The target is a DUF3805 domain-containing protein from Flavobacterium, possibly just one domain of it: MSCNSQPKNNLFTSEFGYSIILPEKWAEYEDEENVNAFFDTENWTGNLRITVIELDRNIDDNYIEKEYKSLKNAEKIITQNGYIGFKYLEKSQDGLMYYWQLFYKNKLFVCSFLLNPENNTKLKETELEKVGKIINSLKAFNKTSP

The starting minibinder, 74 residues long, is: MSKRERAERRQRNGGRLLKAFKKLVKELAEEDPDITADAAVEAFYETLSDDDKQYFHEPDAALLLIAARFLLSQ

Backbone model:
């Protein structure tokens, strides 16, 4: 019996051209179209969704600034892989919806997490930290190279 | 239906709707290059069946608006 175990993080590679590092016991919902969705299998607190939207050209910096200005209370961010974007929060009838938009070359990553309001405060804070780390790990790739 | 099950159904429906929406946006932009994101989402909503409208909620509209603004920026 092993007395020394560490949380296992799993690499998830999307057919839509990105990877993320999922915490132990997080899983991807099967059979999702055009969107990947993920959840904590042990303590469901909501679903993390990641949608990739592509242009046929690189994203114009003017668009990024225009979108940022259109969002109320958005905070500019840079992920560990250098992807610029912003995060913000919107009220929903079902709770709070957390959003991230990340921009890289011709790709927009729209990430959202609807936090279940019935979870206790500590669980909600812990799961939001995990979601933040997942988003920070996002790495884009092209399918032309192994 | 539990909150988790409702959330799962909504997220799956939203992904399916996004695929249809991306196709419609391209068609609408070809016909009206000045179409706005709001107009595109409204046009898409009017194409939905009553069942799909039943599951078309504020978060789904938000995702489609983001997608429309991005796609129409080309």
């Amino acid at each position: 019996m092993s007395c020394n175990s560490q949380p296992k993080n799993n690499l998830f590679t999307s057919e839509f051209g990105y990877s993320i590092i999922l915490p132990e016991k997080w899983a991807e919902y099967e059979d999702e179209e055009n969107v990947n969705a993920f959840f904590d299998t042990e303590n469901w607190t909501g679903n993390l969704r990641i949608t990739v939207i592509e242009l046929d050209r690189n994203i114009d910096d003017n668009y990024i600034e225009k979108e940022y200005k259109s969002l109320k209370n958005a905070e500019k961010i840079i992920t560990q892989n250098g992807y610029i974007g912003f995060k913000y929060l919107e009220k929903s009838q079902d709770g709070l919806m957390y959003y991230w938009q990340l921009f890289y070359k011709n790709k927009l990553f729209v990430c959202s997490f609807l936090l279940n309001p019935e979870n206790n405060t500590k669980l909600k804070e812990t799961e939001l930290e995990k979601v933040g780390k997942i988003i920070n790990s996002l790495k884009a790739f092209n399918k032309t190279s192994p | 239906m539990s909150k988790r099950e409702r959330a799962e159904r909504r997220q799956r429906n939203g992904g399916r709707l996004l695929k249809a929406f991306k196709k419609l946006v391209k068609e609408l932009a070809e016909e009206d290059p000045d179409i706005t994101a709001d107009a595109a989402v409204e046009a898409f909503y009017e194409t939905l069946s009553d069942d799909d409208k039943q599951y078309f909620h504020e978060p789904d509209a938000a995702l489609l608006l983001i997608a429309a603004r991005f796609l129409l920026s080309q």

The site is a face of the target's β-sheet with neighboring loops and a helix. Binder helix 1 runs past target Tyr29, Trp44, Asn47 and Asp94, while binder helix 4 lies against target Ile53, Tyr63, Leu108 and Val110. Every structure, gain, loss and tie described here is computed, not measured. Each mutant alters the template, the best binder so far, and its mutations are kept only if it becomes the new template.

## Mutant 1

Q: What does Ile66 to Ser, in helix 4, do?

A: It is predicted to destabilize the complex greatly. Ile66 rests on target Val110, whereas the mutant has no reliable pose. A small polar side chain probably cannot replace that hydrophobic contact.

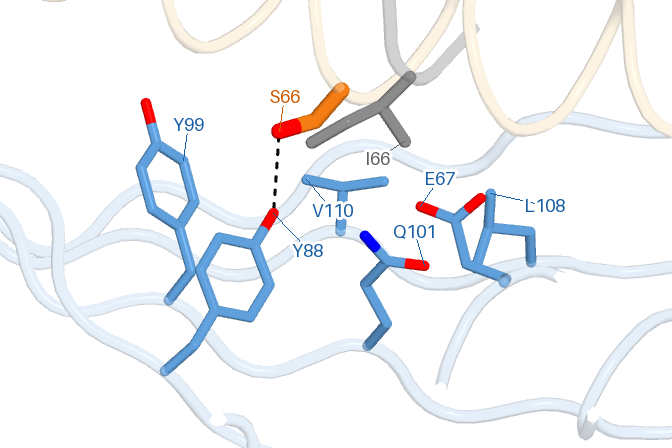
Ile66 to Ser near target Tyr99, Gln101 and Val110, with the old side chain gray, the new one orange and target residues blue. Only one of the repeated predictions is pictured each time, with dashes for its possible hydrogen bonds; the text counts only contacts that most of the models share.

## Mutant 2

Q: How do Gly15 to Arg and Phe70 to Met fare together?

A: Predicted binding is reduced. In helix 1, Arg15 meets target Phe16 and loses glycine's backbone hydrogen bond to target Asn34. In helix 4, Met70 stays in the hydrophobic patch around target Leu55 and Tyr63, reaching Phe103 but leaving Ile53 and Glu54. Either mutation could be responsible.

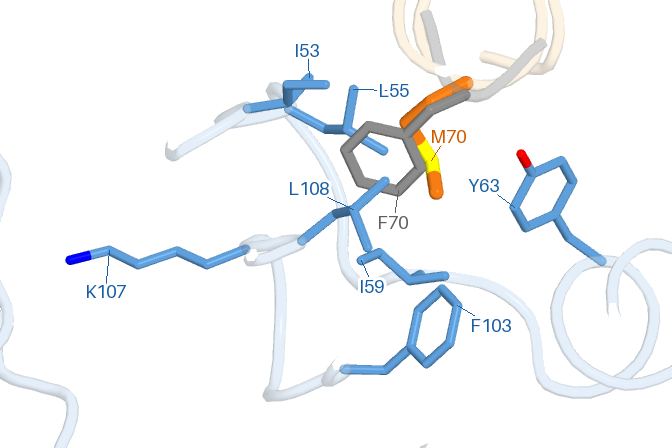
Phe70 to Met among target Ile53, Leu55, Tyr63 and Phe103.

## Mutant 3

Q: What follows from Ala62 to Ser in helix 4?

A: Predicted binding is essentially unchanged. Ala62 only grazes target Glu90 and Tyr99. Serine hydrogen-bonds to that glutamate, perhaps only repaying the cost of shedding water.

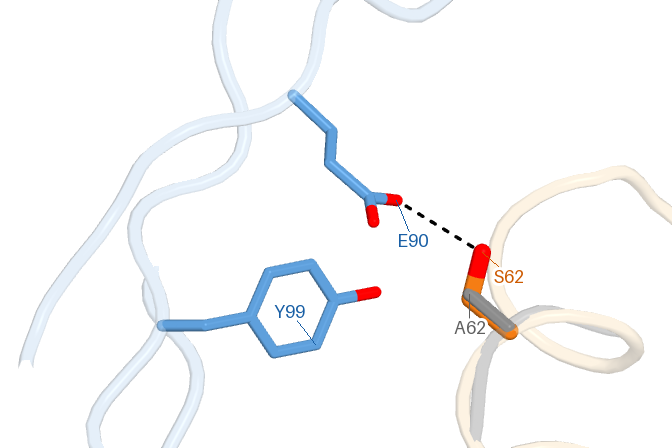
Ala62 to Ser beside target Glu90 and Tyr99.

## Mutant 4

Q: And Ala7 to Ile in helix 1?

A: This mutation is predicted to stabilize the complex. Alanine touches target Trp44, while isoleucine also reaches target Asp94 and Leu114, probably burying more nonpolar surface. Binder Glu8, Arg12 and Glu58 gain polar contacts too. The mutant becomes the template.

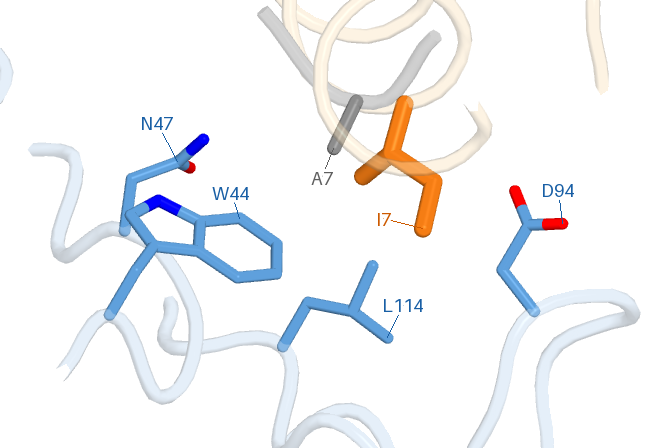
Ala7 to Ile near target Trp44, Asp94 and Leu114.

## Mutant 5

Q: What happens with Arg4 to Tyr, Gln11 to Trp and Arg12 to Glu, all in helix 1?

A: Predicted binding falls. Tyr4 keeps the contact with target Trp44, but Trp11 trades hydrogen bonds with target Asn47 and Arg49 for contact with Met97. Glu12 loses arginine's salt bridges to target Asp31 and Glu32, an acidic loop that plausibly disfavors another acid.

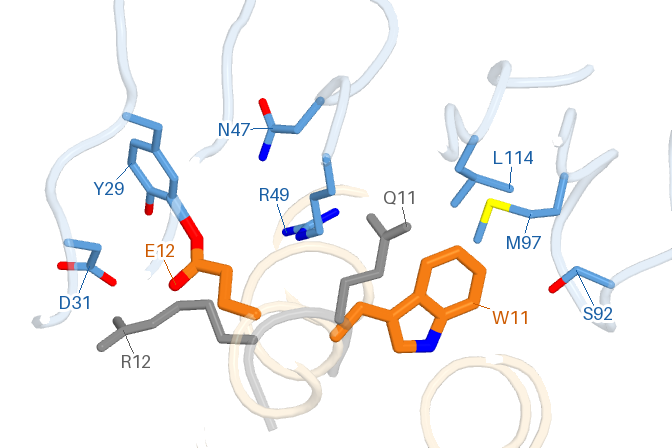
Gln11 to Trp and Arg12 to Glu, with target Asp31, Asn47, Arg49 and Met97.

## Mutant 6

Q: What does Gly15 to Thr do alone?

A: It is predicted to destabilize the complex. The backbone hydrogen bond to target Asn34 disappears, and threonine merely brushes target Asn34 and Val35. In this template, glycine may let the helix approach more closely.

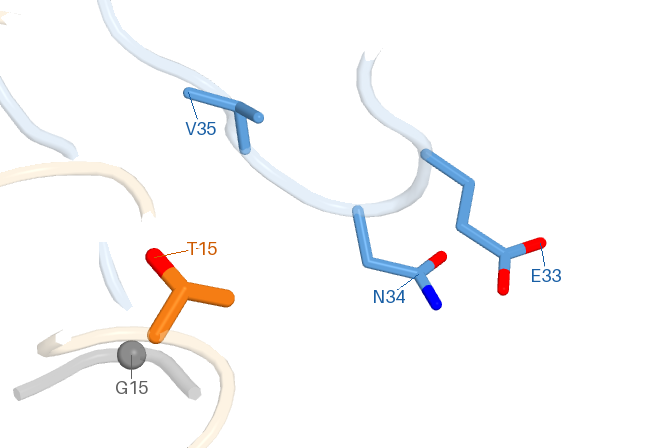
Gly15 to Thr beside target Glu33, Asn34 and Val35.

## Mutant 7

Q: How about Glu8 to Thr and Arg10 to His in helix 1, with Glu58 to Tyr in a loop?

A: Predicted binding is reduced. Thr8 stays on target Tyr29 and hydrogen-bonds to Asn47 instead of Tyr29 and Trp44. His10, shorter and mostly uncharged, loses the salt bridge to target Asp94. Tyr58 gives up hydrogen bonds to target Ser92 and Gln93. These losses may add up.

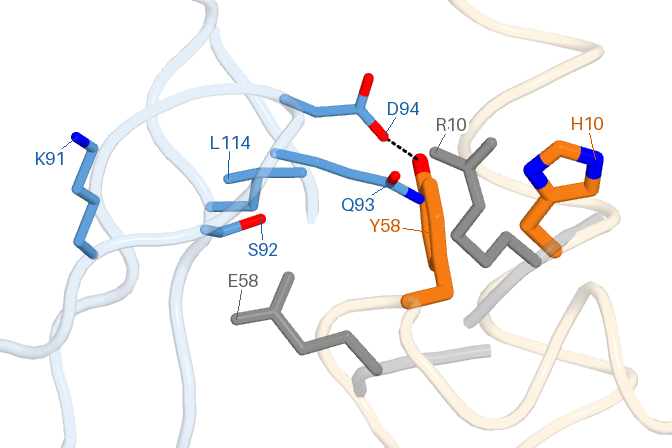
Glu58 to Tyr and Arg10 to His near target Ser92, Gln93 and Asp94.

## Mutant 8

Q: What comes of Arg10 to Lys, Gln11 to Val and Phe70 to Val?

A: Predicted binding holds about level. Lys10 preserves the salt bridge to target Asp94, and Val11 exchanges hydrogen bonds for contact with target Ala37. Val70 loses target Ile53 but keeps the rest of its patch. The pose shifts, and new contacts from binder Arg4 and Lys22 may offset the losses.

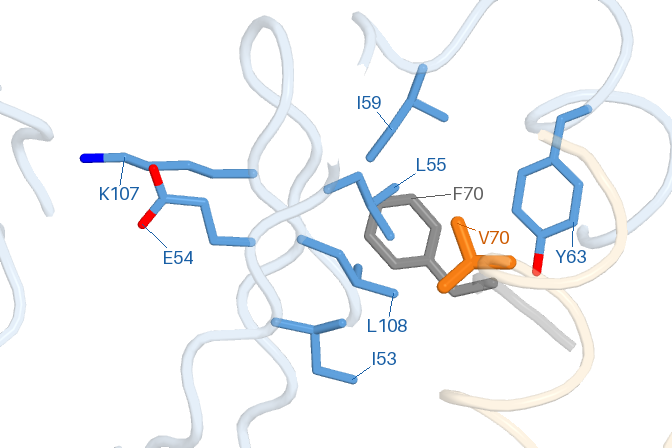
Phe70 to Val among target Ile53, Leu55, Tyr63 and Leu108.

## Mutant 9

Q: What if Arg10 to Lys and Glu58 to Tyr accompany Ala67 to Lys in helix 4?

A: Predicted binding drops sharply, and no dependable pose emerges. The first two mutations appeared in milder outcomes, so suspicion falls on Lys67. Alanine there skims target Ile53, where a long, charged side chain may not fit.

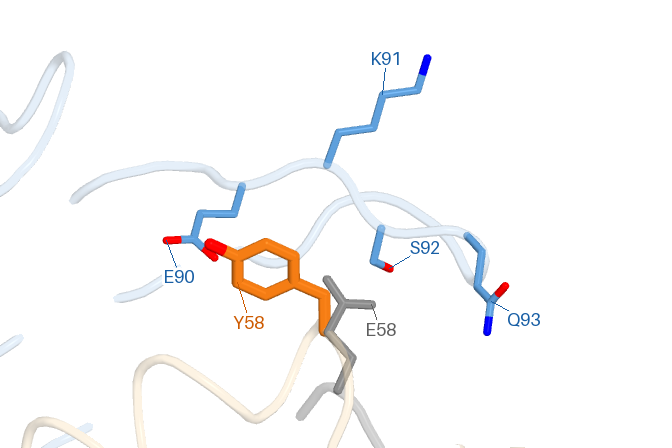
Glu58 to Tyr near target Lys91, Ser92 and Gln93.

## Mutant 10

Q: How does Arg16 to Leu, in helix 1, combine with Phe70 to Met?

A: The pair is predicted to destabilize the complex severely. Residue 16 hardly meets the target in either form, though its positive charge near target Glu33 is gone. Met70 again loses target Ile53, and binder Arg12 loses its salt bridge to target Asp31. These modest changes do not explain so large a drop.

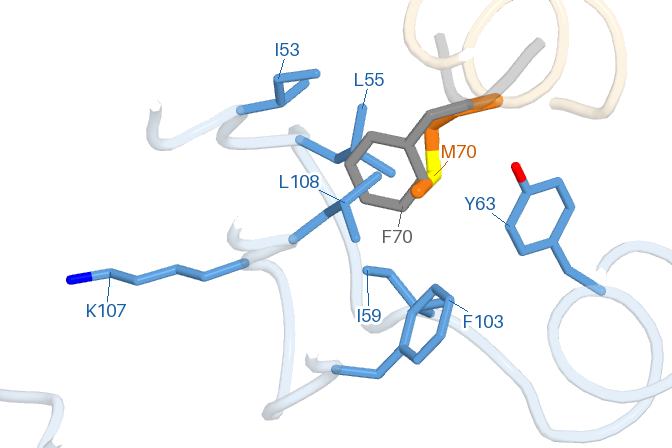
Phe70 to Met with target Ile53, Leu55, Ile59 and Tyr63.

## Mutant 11

Q: What about Gln11 to Asn with Gly15 to Thr?

A: Predicted binding is improved, and this becomes the template. The shorter Asn11 keeps the hydrogen bond to target Asn47 and nestles against Ala37, while binder Arg4 gains target Phe39. Thr15 makes only glancing contact. Since it was unfavorable alone, the gain probably comes from Asn11 or from the pairing.

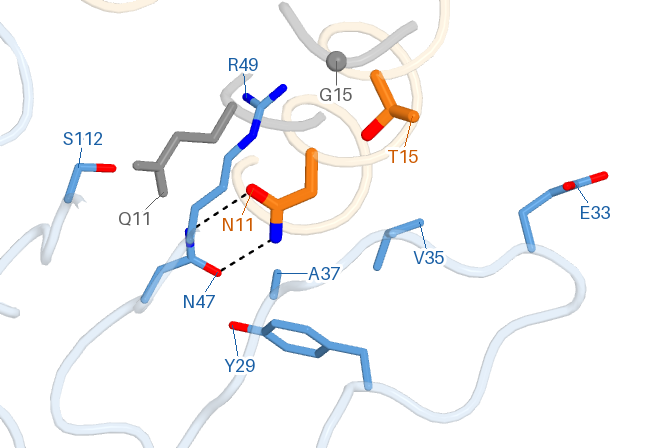
Gln11 to Asn and Gly15 to Thr near target Val35, Ala37, Asn47 and Arg49.

## Mutant 12

Q: How do Asn11 to Ser and Ile66 to Ser fare?

A: Predicted binding is greatly reduced, and the pose shifts. Ser11 leaves target Ala37 and Asn47 to hydrogen-bond with Arg49. Ser66 swaps target Val110 for a hydrogen bond to Gln101. As in mutant 1, losing the hydrophobic contact at 66 looks costly.

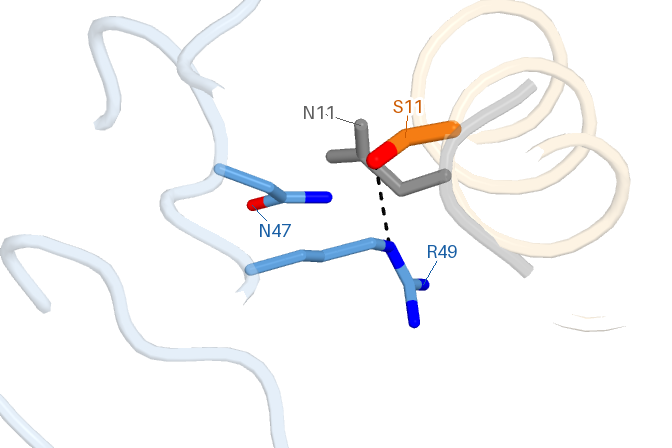
Asn11 to Ser near target Asn47 and Arg49, with the template overlaid on the mutant's pose.

## Mutant 13

Q: What results from Ile7 to Gly and Gly14 to Ala in helix 1, plus Phe70 to Tyr?

A: The set is predicted to destabilize the complex. Gly7 has no side chain to cover target Trp44, a likely cost given mutant 4. Ala14, like glycine, scarcely reaches target Arg49. Tyr70 hydrogen-bonds to target Gln101 but leaves Ile53, Glu54 and Tyr63.

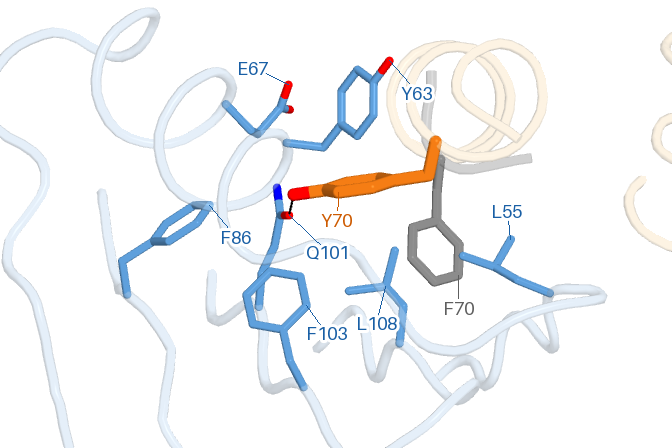
Phe70 to Tyr among target Leu55, Tyr63, Gln101 and Phe103.

## Mutant 14

Q: And Lys3 to Tyr in helix 1, with Leu71 to Ile in helix 4?

A: Predicted binding stays about the same. Tyr3 keeps target Trp44, adds Pro117 and hydrogen-bonds to the Asp94 backbone. Ile71 sits on target Ile53 as leucine does. Binder Asn11 loses target Ala37, which may help cancel the gains.

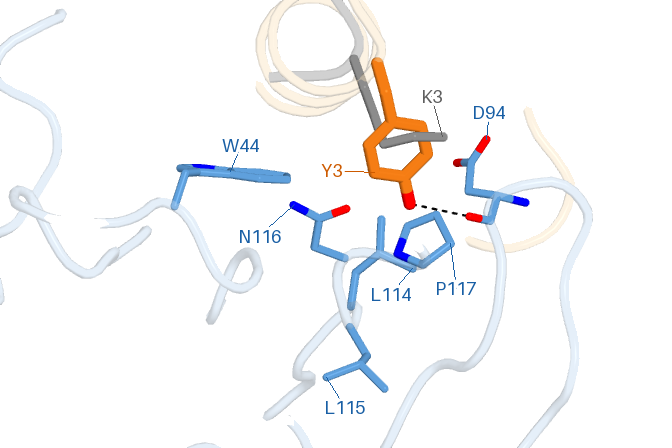
Lys3 to Tyr near target Trp44, Asp94 and Pro117.

## Mutant 15

Q: What is the effect of Ile7 to Thr with Glu58 to Arg?

A: Predicted binding is reduced. Thr7 retains target Trp44 and Asn47, and residue 58 remains marginal near target Gln93. The contacts give no clear cause, though threonine offers the tryptophan less nonpolar surface.

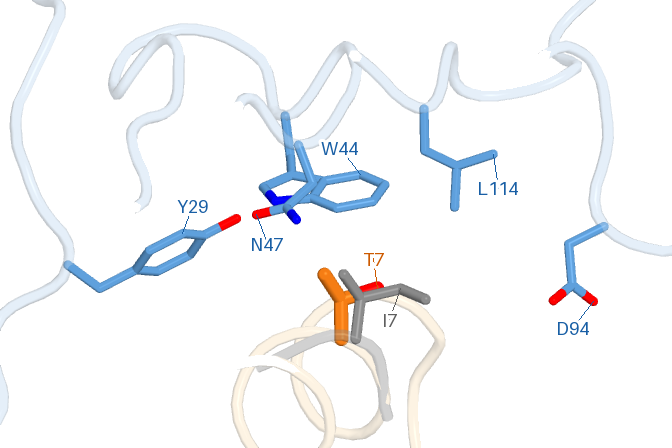
Ile7 to Thr with target Trp44, Asn47 and Leu114.

## Mutant 16

Q: What happens when Glu58 to Asn joins Ala67 to Lys?

A: They are predicted to destabilize the complex greatly, leaving no trustworthy pose. Glu58 has little target contact to lose. Lys67 is shared with mutant 9, strengthening the inference that it is poorly tolerated beside target Ile53.

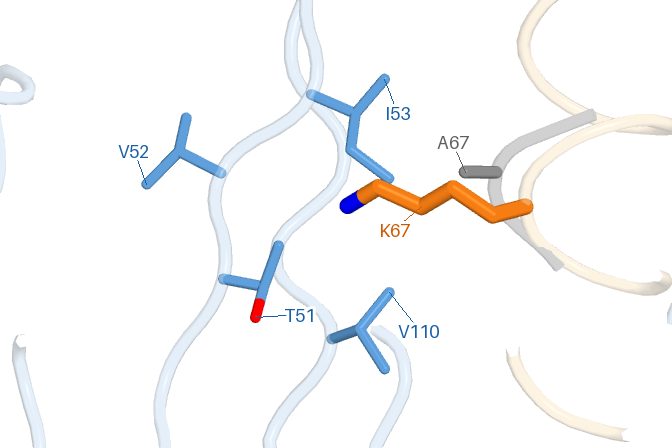
Ala67 to Lys near target Thr51, Ile53 and Val110, with the mutant overlaid on the template's pose.

## Mutant 17

Q: How do Arg10 to Lys, Gly14 to Met and Leu18 to Ile, all in helix 1, perform?

A: Predicted binding is far weaker, and the binder docks differently. Lys10 leaves target Asp94 for Phe16 and the Glu32 to Val35 stretch. Met14 lands on target Phe16 and Asn34, and Ile18 moves from target Thr51 to Ile53. Methionine may be too bulky where glycine faced target Arg49, but it is not tested alone.

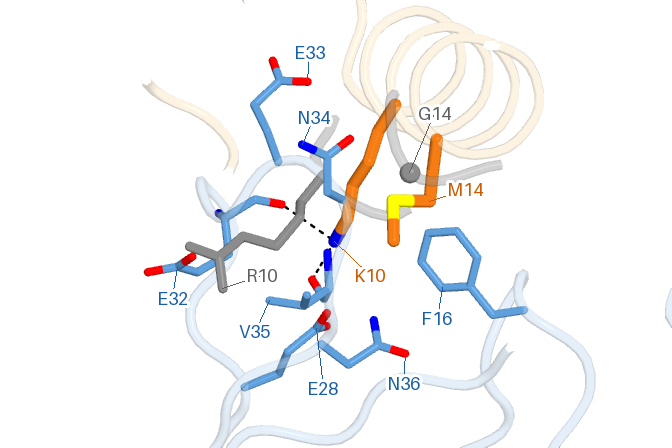
Arg10 to Lys and Gly14 to Met near target Phe16, Glu33 and Asn34, with the template overlaid on the mutant's pose.

## Mutant 18

Q: What does Asp60 to Asn, in helix 4, do?

A: Predicted binding is sharply reduced. Both side chains only just reach target Arg49, yet the pose shifts and binder Lys3 and Ile7 lose target Trp44. Local contacts do not explain this, but attraction between the aspartate and that arginine may help orient the binder.

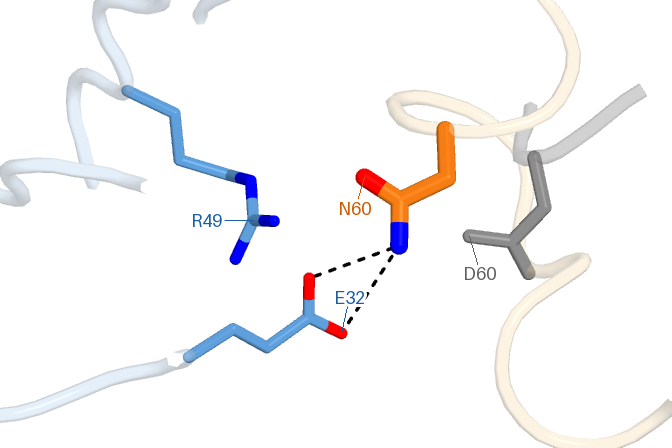
Asp60 to Asn near target Glu32 and Arg49.

## Mutant 19

Q: What follows from Glu8 to Lys and Asn13 to Arg in helix 1, with Ala62 to Lys?

A: Together they are predicted to stabilize the complex, giving a new template. Lys8 stays on target Tyr29 and hydrogen-bonds to the Glu30 backbone. Residue 13 has no lasting contact in either form. Lys62 lies against target Tyr99 and forms a salt bridge with Glu90. Added positive charge plausibly suits this acidic surface, though no single mutation can be credited.

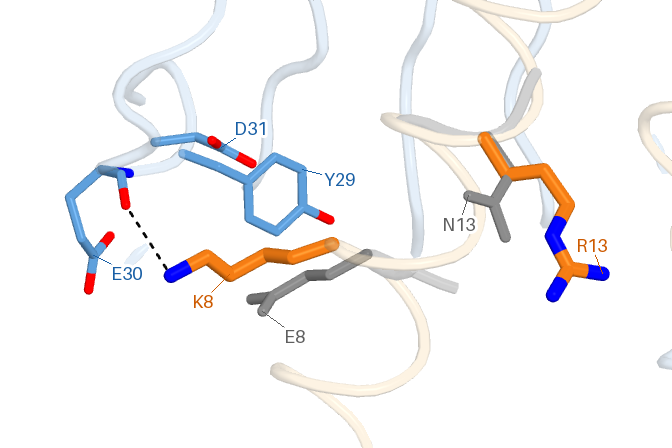
Glu8 to Lys and Asn13 to Arg near target Tyr29, Glu30 and Asp31.

## What the target wants

Mutant 19 is the best design, with a confidently modelled interface and predicted binding far above the start. It carries Ile7, Lys8, Asn11, Arg13, Thr15 and Lys62: MSKRERIKRRNRRGTRLLKAFKKLVKELAEEDPDITADAAVEAFYETLSDDDKQYFHEPDAKLLLIAARFLLSQ

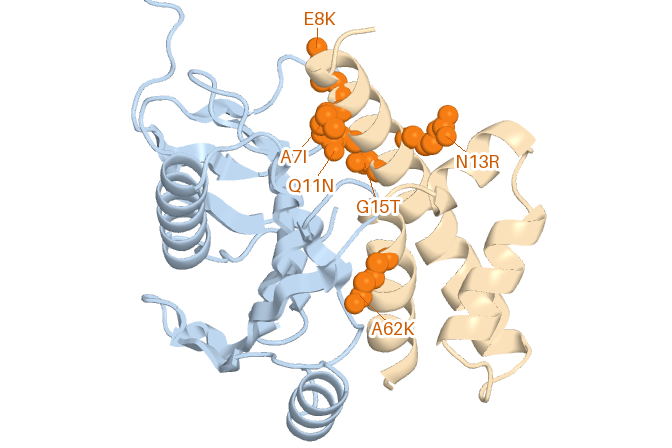
The final complex, with the target pale blue, the binder pale orange and side chains that differ from the start as orange spheres.

In binder helix 4, the predictions favor hydrophobic side chains on the sheet: Leu63 and Ile66 on target Val110, Leu71 on target Ile53, and Phe70 in the patch around target Leu55, Tyr63 and Leu108. Valine at 70 is tolerated in one combination. Binder Pro59 adds packing on target Met97 and Leu114.

In helix 1, they favor isoleucine at 7 against target Trp44 and a compact amide at 11 bonded to target Asn47, here paired with Thr15.

Around these contacts, they favor complementary charges: binder Arg10, Arg12, Lys62 and Arg69 opposite target Asp94, Asp31, Glu90 and Glu67, respectively. Binder Asp60 should stay acidic, and in the final model it forms a salt bridge with target Arg49.

The predictions argue against serine at 66 and asparagine at 60. Less directly, they warn against lysine at 67, methionine at 70, bulk at 14, an acid at 12, and small or polar side chains at 7.